Designing a minibinder against a DUF718 domain-containing protein

The starting design is an 81-residue minibinder that lays three helices against its target, a DUF718 domain-containing protein.

Target sequence: MWSSKRASSPAAASSPTEVEPAAPDTARQRNPGRRIAQIVKLKPEFIDKYKEVHANVWPEVLKQIKECNIVDYSIWHEPDSRILFATFKYVGYDWAGDMEKMKENPKVREWWAMTDGWQESVVPGAVSSEVGKPSWWKPVEEVFFTP

Starting design: QRLTLEEFQEAMMQAMGAMLGSLMALYLRRAARRGEPMTEEDEEEMEEHLEETAEDMQQNPEYYMQQFAQYYLQQQRQRQQ

The predicted pose of the binder on its target:
């Protein structure tokens, strides 16, 4: 399950971290992947169907997620607010290329068309996962992490 | 593993070259499926993707330096095989 959008804000070029550009002598820093969190709403009449299809995600979709350097992908459902929370780690270096590879896979597009129909985006102007600008899933800010 | 400054520069150039090549190949395949050459719209989309990557690097510089180093070391292993 994946939006074709980057987790960071695409429009306003906001800077949620104040990290200075790394100098060469910081090569010993540890950053084993970038954590991403996103939300969308799930239409209540599709809760059972959503759970059913995610109990047996299509192998072609799972393969594409892995090939696009996405690991630890999980989706959480809070039924009272009807929010789906997706989290994953991105471990690649070619963000734009990886997102385009997701979109170029016809099985991924078919999967997105199905799941988009069960969801409501909370991003103003969002059309679909395939169109992807603005993002279908809303990226949310990480405010705390401990390893 | 630690890289020298020159190795970091080489890693970045290699990774950026691979990113551009991969993106070009994707858009060429897309154009071929349409039965037509790449359009100005395709080129504009590619430029937007490159700008998104550049912005992401600015906001996550530590992450990308680590990824470029990993890519470089992987490429060095492949050259020795």
């Amino acid at each position: 399950m994946w939006s074709s959008k980057r987790a960071s804000s695409p429009a306003a070029a906001s800077s949620p971290t104040e990290v200075e550009p790394a100098a060469p002598d910081t090569a010993r820093q540890r950053n084993p992947g970038r954590r991403i969190a996103q939300i969308v709403k799930l239409k209540p009449e599709f809760i059972d169907k959503y759970k059913e299809v995610h109990a047996n995600v299509w192998p072609e979709v799972l393969k594409q997620i892995k090939e696009c350097n996405i690991v630890d992908y999980s989706i959480w459902h809070e039924p009272d607010s009807r929010i789906l929370f997706a989290t994953f780690k991105y471990v690649g270096y070619d963000w734009a290329g990886d997102m385009e590879k997701m979109k170029e896979n016809p099985k991924v597009r078919e999967w997105w068309a199905m799941t988009d129909g069960w969801q409501e985006s909370v991003v103003p102007g969002a059309v679909s996962s395939e169109v992807g600008k603005p993002s279908w899933w809303k990226p949310v800010e990480e405010v705390f992490f401990t390893p | 593993q630690r890289l020298t400054l020159e190795e970091f520069q080489e890693a970045m150039m290699q990774a950026m070259g691979a990113m551009l090549g991969s993106l070009m190949a994707l858009y060429l395949r897309r154009a071929a499926r349409r039965g037509e050459p790449m359009t100005e719209e395709d080129e504009e989309e590619m430029e937007e993707h490159l700008e998104e990557t550049a912005e992401d690097m600015q906001q996550n510089p530590e992450y990308y330096m680590q990824q470029f180093a990993q890519y470089y070391l992987q490429q060095q292993r492949q050259r020795q095989q």

Every structure and binding outcome described here is a computer prediction, not a measurement.

The binder's first and third helices gather around Tyr93, a loop residue of the target. Farther along the first helix, binder Arg30 and Arg33 pair with acidic residues on the target helix bearing Glu100 and Glu104. The second helix offers its own acidic side chains to target Arg34 and Lys133, while the third also covers the target's strands and loops around Arg34 and Val91.

Each step makes substitutions in the reference, meaning the best design so far, and is judged against it. Substituted residues always belong to the binder.

Step 1. Problem: Binder Glu52 (second helix) touches target Arg6 and pairs with Lys133. Binder Tyr63 (third helix) lies against target Gly33, Arg34 and Val91 and hydrogen-bonds to the backbone of Tyr90 and Gly92. Can Glu52→Asp with Tyr63→Phe be regarded as beneficial? Solution: Yes, predicted binding improves, and this becomes the reference. In a shifted pose, Asp52 keeps the salt bridge and Phe63 rests on target Gly33, Arg34 and Tyr90. The hydroxyl's hydrogen bonds appear dispensable, though neither substitution can be credited alone.

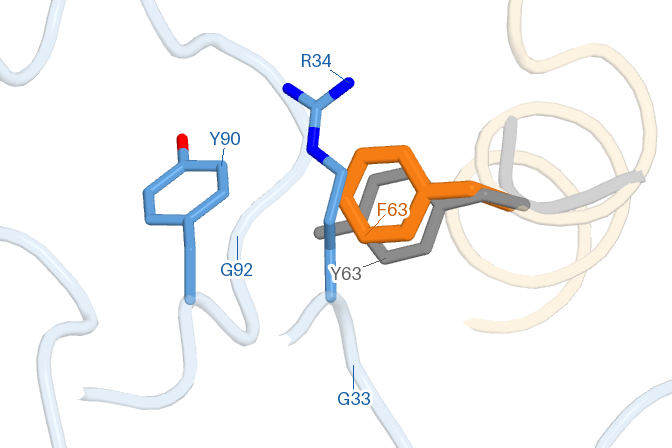
Tyr63→Phe near target Gly33, Arg34, Tyr90 and Gly92, with the old side chain gray, the new one orange and target residues blue. Only one of the repeated predictions is pictured each time, with dashes for its possible hydrogen bonds; the text follows the consensus of the predictions, so the two can differ.

Step 2. Problem: In the third helix, Glu62 touches target Pro16, and Phe63 covers target Gly33, Arg34 and Tyr90. Is Glu62→Gln with Phe63→His affinity-enhancing, affinity-reducing or neutral in the prediction? Solution: It is predicted to be affinity-reducing. Gln62 finds no stable partner. His63 hydrogen-bonds to the backbone of target Gly92, but binder Gln67 loses its bonds to the backbone of target Val91 and Gly92. A smaller, more polar ring may suit this patch less well.

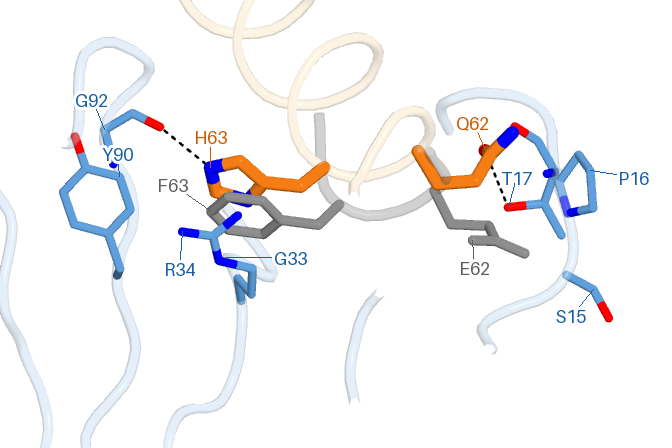
Phe63→His and Glu62→Gln with target Pro16, Gly33, Arg34, Tyr90 and Gly92.

Step 3. Problem: Asp56 (second helix) forms a salt bridge with target Arg34, and Phe68 (third helix) presses on target Tyr93. If we introduce Asp56→Tyr and Phe68→Met, should we expect improvement? Solution: No, expect a large decline. No reliable bound arrangement emerges. A charge pair and an aromatic contact are removed together, and either loss could be responsible.

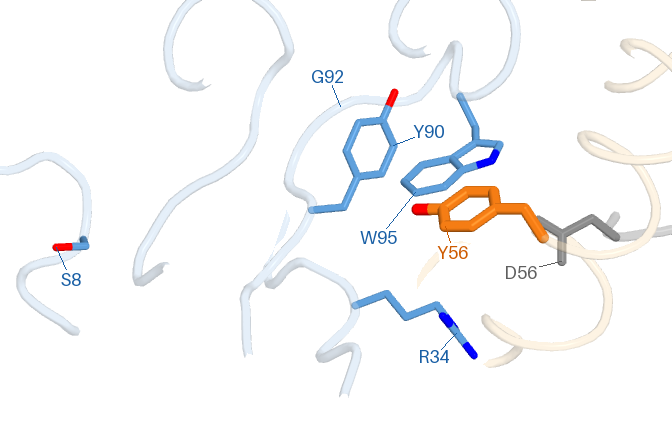
Asp56→Tyr near target Arg34, Tyr90, Gly92 and Trp95.

Step 4. Problem: Leu26 (first helix) rests on target Glu100 and Glu104, and Tyr71 (third helix) on target Tyr93. What is the verdict on Leu26→Phe with Tyr71→Ala? Solution: The pair is predicted to be strongly detrimental, and the binder's placement becomes uncertain. Phenylalanine may crowd the target helix, while alanine probably leaves Tyr93 less covered.

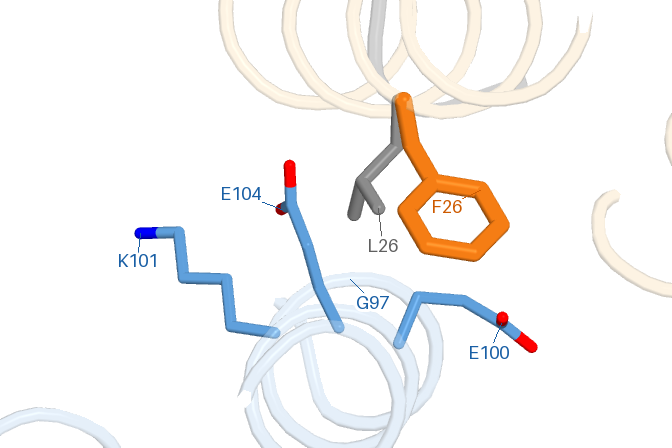
Leu26→Phe beside target Gly97, Glu100, Lys101 and Glu104.

Step 5. Problem: Pro61 and Leu73, both in the third helix, make no lasting contact with the target. Can Pro61→Ser with Leu73→Ile be regarded as beneficial? Solution: No, the pair is predicted to be inconsequential, and the reference stands. The pose moves, but neither new side chain engages the target, which probably explains the indifference.

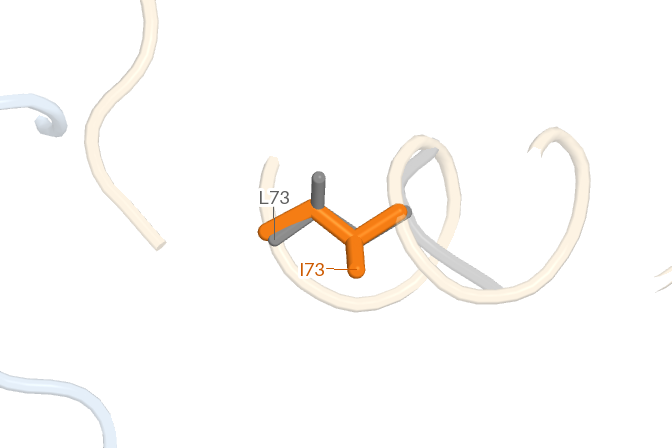
Leu73→Ile, with no target residue near enough to show.

Step 6. Problem: Asp52 pairs with target Lys133, and Phe63 lies on target Gly33, Arg34 and Tyr90. How should Asp52→Gln with Phe63→Asp be classified? Solution: It is predicted to be sharply affinity-reducing, with no dependable docking. Glutamine cannot form the salt bridge, and aspartate puts a small charged group where a ring lay. Together with step 2, this suggests that position 63 prefers a hydrophobic ring, even next to an arginine.

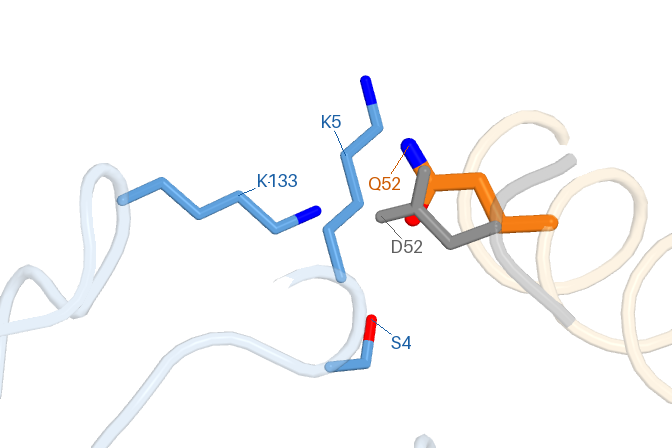
Asp52→Gln, overlaid on the earlier pose, near target Ser4, Lys5 and Lys133.

Step 7. Problem: Leu26 sits against target Glu100 and Glu104. If we introduce Leu26→Arg, should we expect improvement? Solution: No, expect no meaningful change, so leucine stays. Arg26 keeps the packing, forms a salt bridge with target Glu104 and hydrogen-bonds to the backbone of Gly97. However, binder Arg33 loses its bridge to target Glu104, and binder His49 its hydrogen bond to target Glu100. The gains and losses seem to cancel.

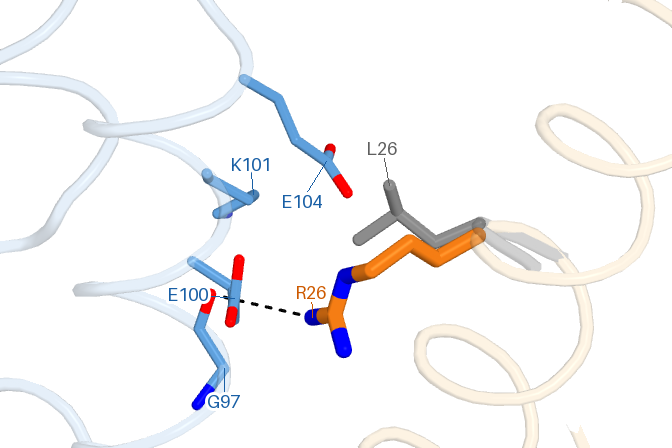
Leu26→Arg with target Gly97, Glu100, Lys101 and Glu104.

Step 8. Problem: Leu26 touches target Glu100 and Glu104, while Asp52 pairs with target Lys133. What is the verdict on Leu26→Phe with Asp52→Glu? Solution: The prediction is detrimental, with no trustworthy pose. Both variants carrying Phe26 fare poorly, hinting that this site accepts leucine or flexible arginine more readily than a rigid ring. Phe26 is not tested alone, however, and the longer acid at position 52 may contribute.

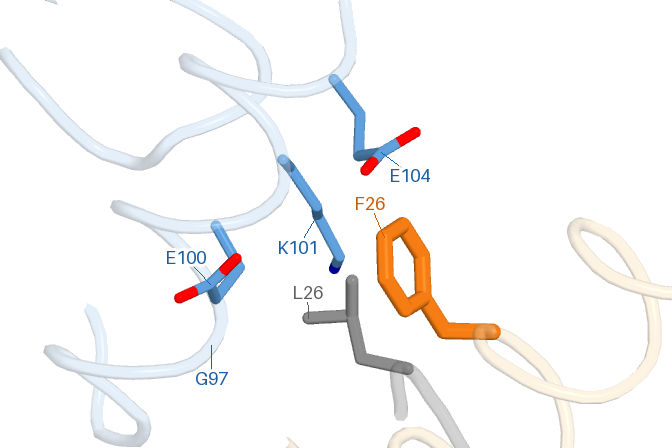
Leu26→Phe facing target Gly97, Glu100, Lys101 and Glu104.

Step 9. Problem: Ala15, in the first helix, touches target Tyr93. Can Ala15→Gly be regarded as beneficial? Solution: No, it is predicted to be detrimental. Gly15 loses the contact, although binder Ala18 reaches target Tyr93 as the pose adjusts. The methyl group probably supplies useful packing, and glycine also tends to destabilize helices.

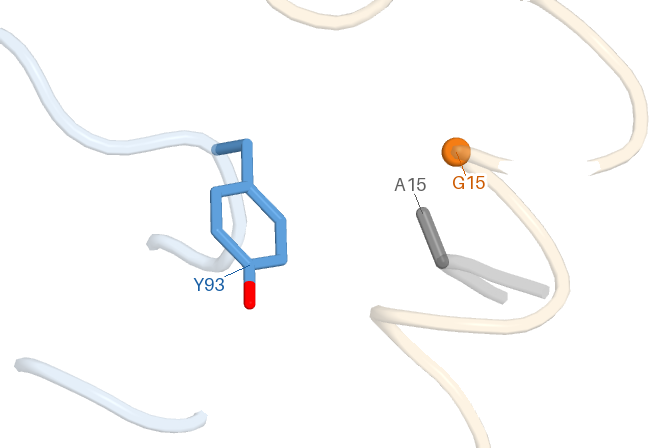
Ala15→Gly beside target Tyr93.

Step 10. Problem: Met19, a turn farther along, lies against target Tyr93 and Asp94. How should Met19→Phe be classified? Solution: It is predicted to be strongly affinity-reducing, and the binder has no convincing placement. Flexible methionine can presumably mold itself to this loop in a way that a broad, rigid ring cannot.

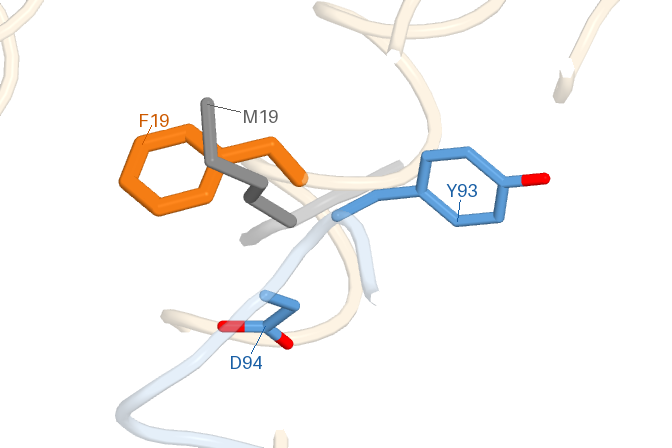
Met19→Phe near target Tyr93 and Asp94.

Step 11. Problem: Arg2, in the binder's opening loop, has no regular target partner, while Ala15 touches target Tyr93. If we introduce Arg2→Glu and Ala15→Gly, should we expect improvement? Solution: No, expect a decline, along with an uncertain pose. Gly15 is unfavorable by itself in step 9, so it may be explanation enough. The distant charge reversal brings no evident rescue.

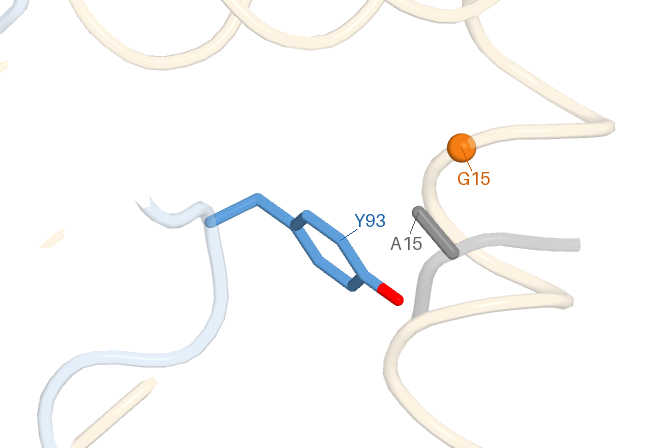
Ala15→Gly next to target Tyr93.

Step 12. Problem: In the second helix, His49 contacts target Ala96 and Glu100, hydrogen-bonding to the latter, and Thr53 only grazes target Ala96. What is the verdict on His49→Leu with Thr53→Asn? Solution: The pair is predicted to be highly beneficial and becomes the reference. Leu49 keeps the packing without the hydrogen bond. Asn53 rests on target Ala96 and hydrogen-bonds to Asp94 and the backbone of Trp95 and Ala96. The pose shifts, bringing binder Ala18 to target Tyr93 and binder Ser22 to target Lys101. An amide plausibly suits the exposed backbone at the start of this target helix, but the two substitutions are not tested separately.

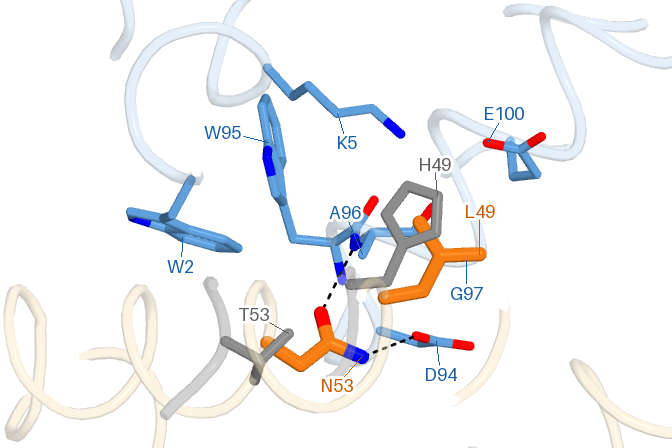
His49→Leu and Thr53→Asn with target Asp94, Trp95, Ala96 and Glu100.

Step 13. Problem: Binder Arg30 (first helix) forms salt bridges with target Glu100 and Glu104. Gln67 (third helix) touches target Tyr93 and hydrogen-bonds to the backbone of Val91 and Gly92. Can Arg30→Gln with Gln67→Glu be regarded as beneficial? Solution: No, it is predicted to be very detrimental, with no credible pose. Gln30 lacks the positive charge, and Glu67 cannot donate hydrogen bonds to backbone carbonyls. Either could account for the drop.

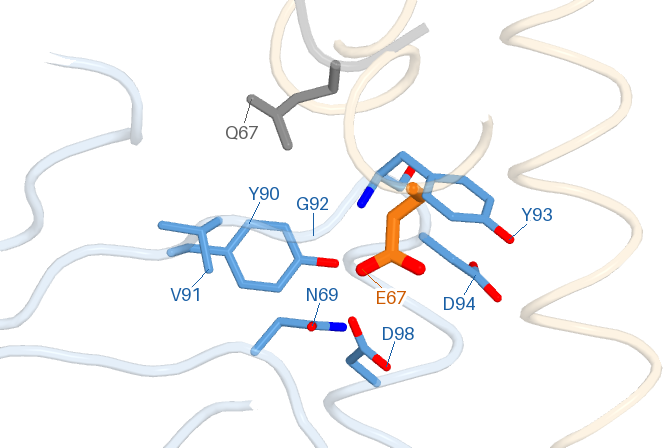
Gln67→Glu, overlaid on the earlier pose, near target Val91, Gly92, Tyr93 and Asp94.

Step 14. Problem: Asn60, in the loop between the second and third helices, touches target Arg34. How should Asn60→Tyr be classified? Solution: It is predicted to be affinity-enhancing and becomes the reference. Tyr60 also lies against target Arg34. In the adjusted pose, binder Asp56 adds packing on that arginine, and binder Gln67 hydrogen-bonds to target Asn31. The ring probably offers the arginine a broader surface, perhaps with cation–π attraction.

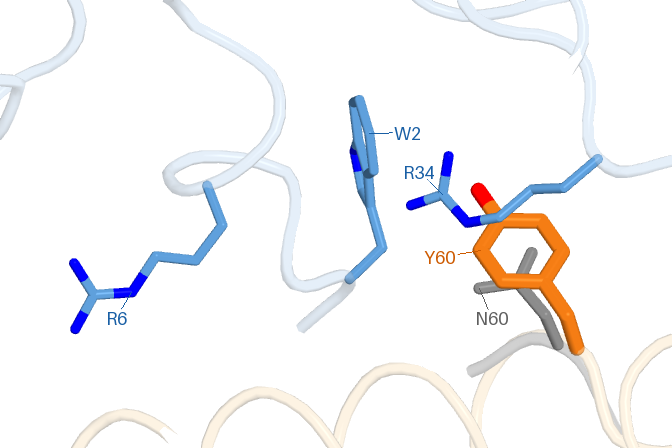
Asn60→Tyr near target Trp2, Arg6 and Arg34.

Step 15. Problem: Ala18, in the first helix, touches target Tyr93. If we introduce Ala18→Ile, should we expect improvement? Solution: No, expect a decline. Ile18 still meets target Tyr93, but binder Ala15 and Met19 lose it, and new contacts with target Asp94 evidently fail to compensate. The branched side chain seems to push its neighbors off the ring.

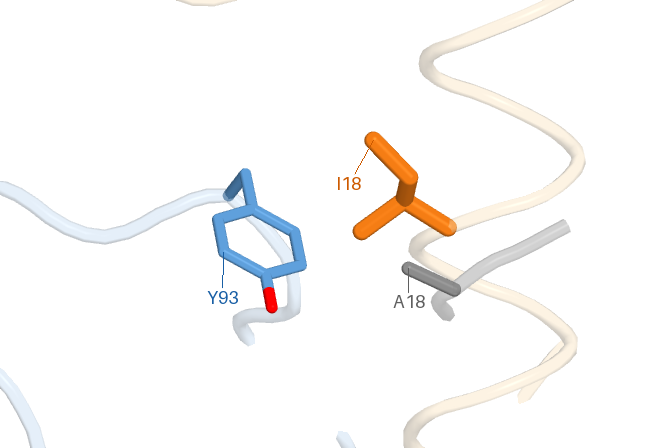
Ala18→Ile beside target Tyr93.

Step 16. Problem: In the second helix, Glu45 has no consistent target contact, and Met57 just brushes target Tyr93. What is the verdict on Glu45→Leu with Met57→Val? Solution: The pair is predicted to be severely detrimental. Neither new residue engages the target, yet binder Ala15, Ala18 and Met19 all leave target Tyr93 while binder Leu49 moves onto it. The substituted residues' contacts do not explain this, though altered packing within the binder might.

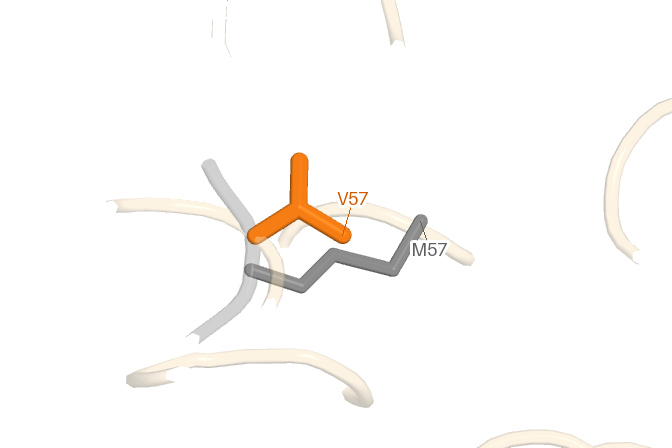
Met57→Val, with no target residue close enough to show.

Step 17. Problem: Tyr27, in the first helix, makes only glancing contact with target Glu100. Can Tyr27→Arg be regarded as beneficial? Solution: No, it is predicted to be highly detrimental. Arg27 finds no lasting partner despite the acidic surface nearby. Binder Arg30 loses its salt bridge to target Glu100, and both it and binder Leu26 lose packing on target Glu104. Tyrosine may help hold this part of the binder in position.

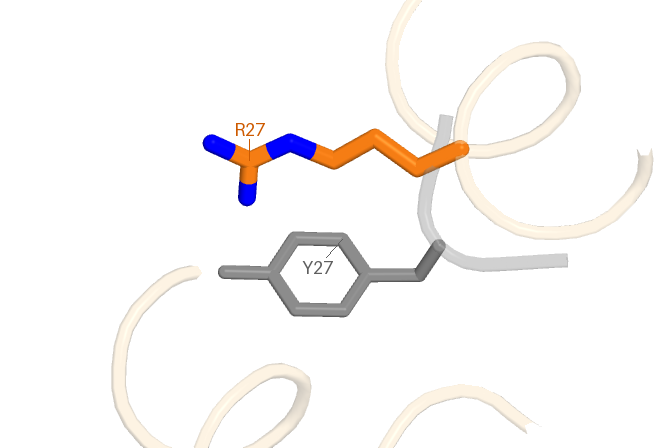
Tyr27→Arg, with no target residue within drawing range.

The best design overall comes from step 14 and carries His49→Leu, Glu52→Asp, Thr53→Asn, Asn60→Tyr and Tyr63→Phe. It is predicted to bind far better than the start, with a confidently modelled interface.

Final design: QRLTLEEFQEAMMQAMGAMLGSLMALYLRRAARRGEPMTEEDEEEMEELLEDNAEDMQQYPEFYMQQFAQYYLQQQRQRQQ

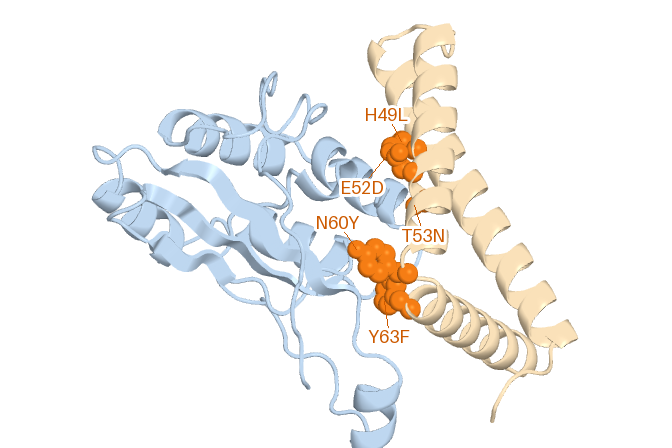
The final complex, with the target pale blue, the binder pale orange and side chains that differ from the start as orange spheres.

The predictions favor a snug enclosure of target Tyr93: alanines at binder positions 15 and 18, flexible Met19, and aromatic rings at 64, 68 and 71, with binder Gln67 bonding to the nearby target backbone. Around target Arg34, they favor binder Tyr60 and Phe63 alongside acidic Asp56. At target Asp94 to Ala96, they favor the amide of binder Asn53 accompanied by Leu49. Charges are best kept complementary, with binder Arg30 and Arg33 facing the target's acidic helix, and binder Glu48 and Asp52 facing the basic patch of target Arg6 and Lys133. Many of these preferences rest on paired substitutions or modelled contacts alone.

The predictions argue against glycine at binder position 15, added bulk at 18 or 19, and probably a ring at 26 or a polar replacement for Phe63. They also favor leaving binder Tyr27, and perhaps Met57, in place, since a residue that hardly meets the target may still support those that do.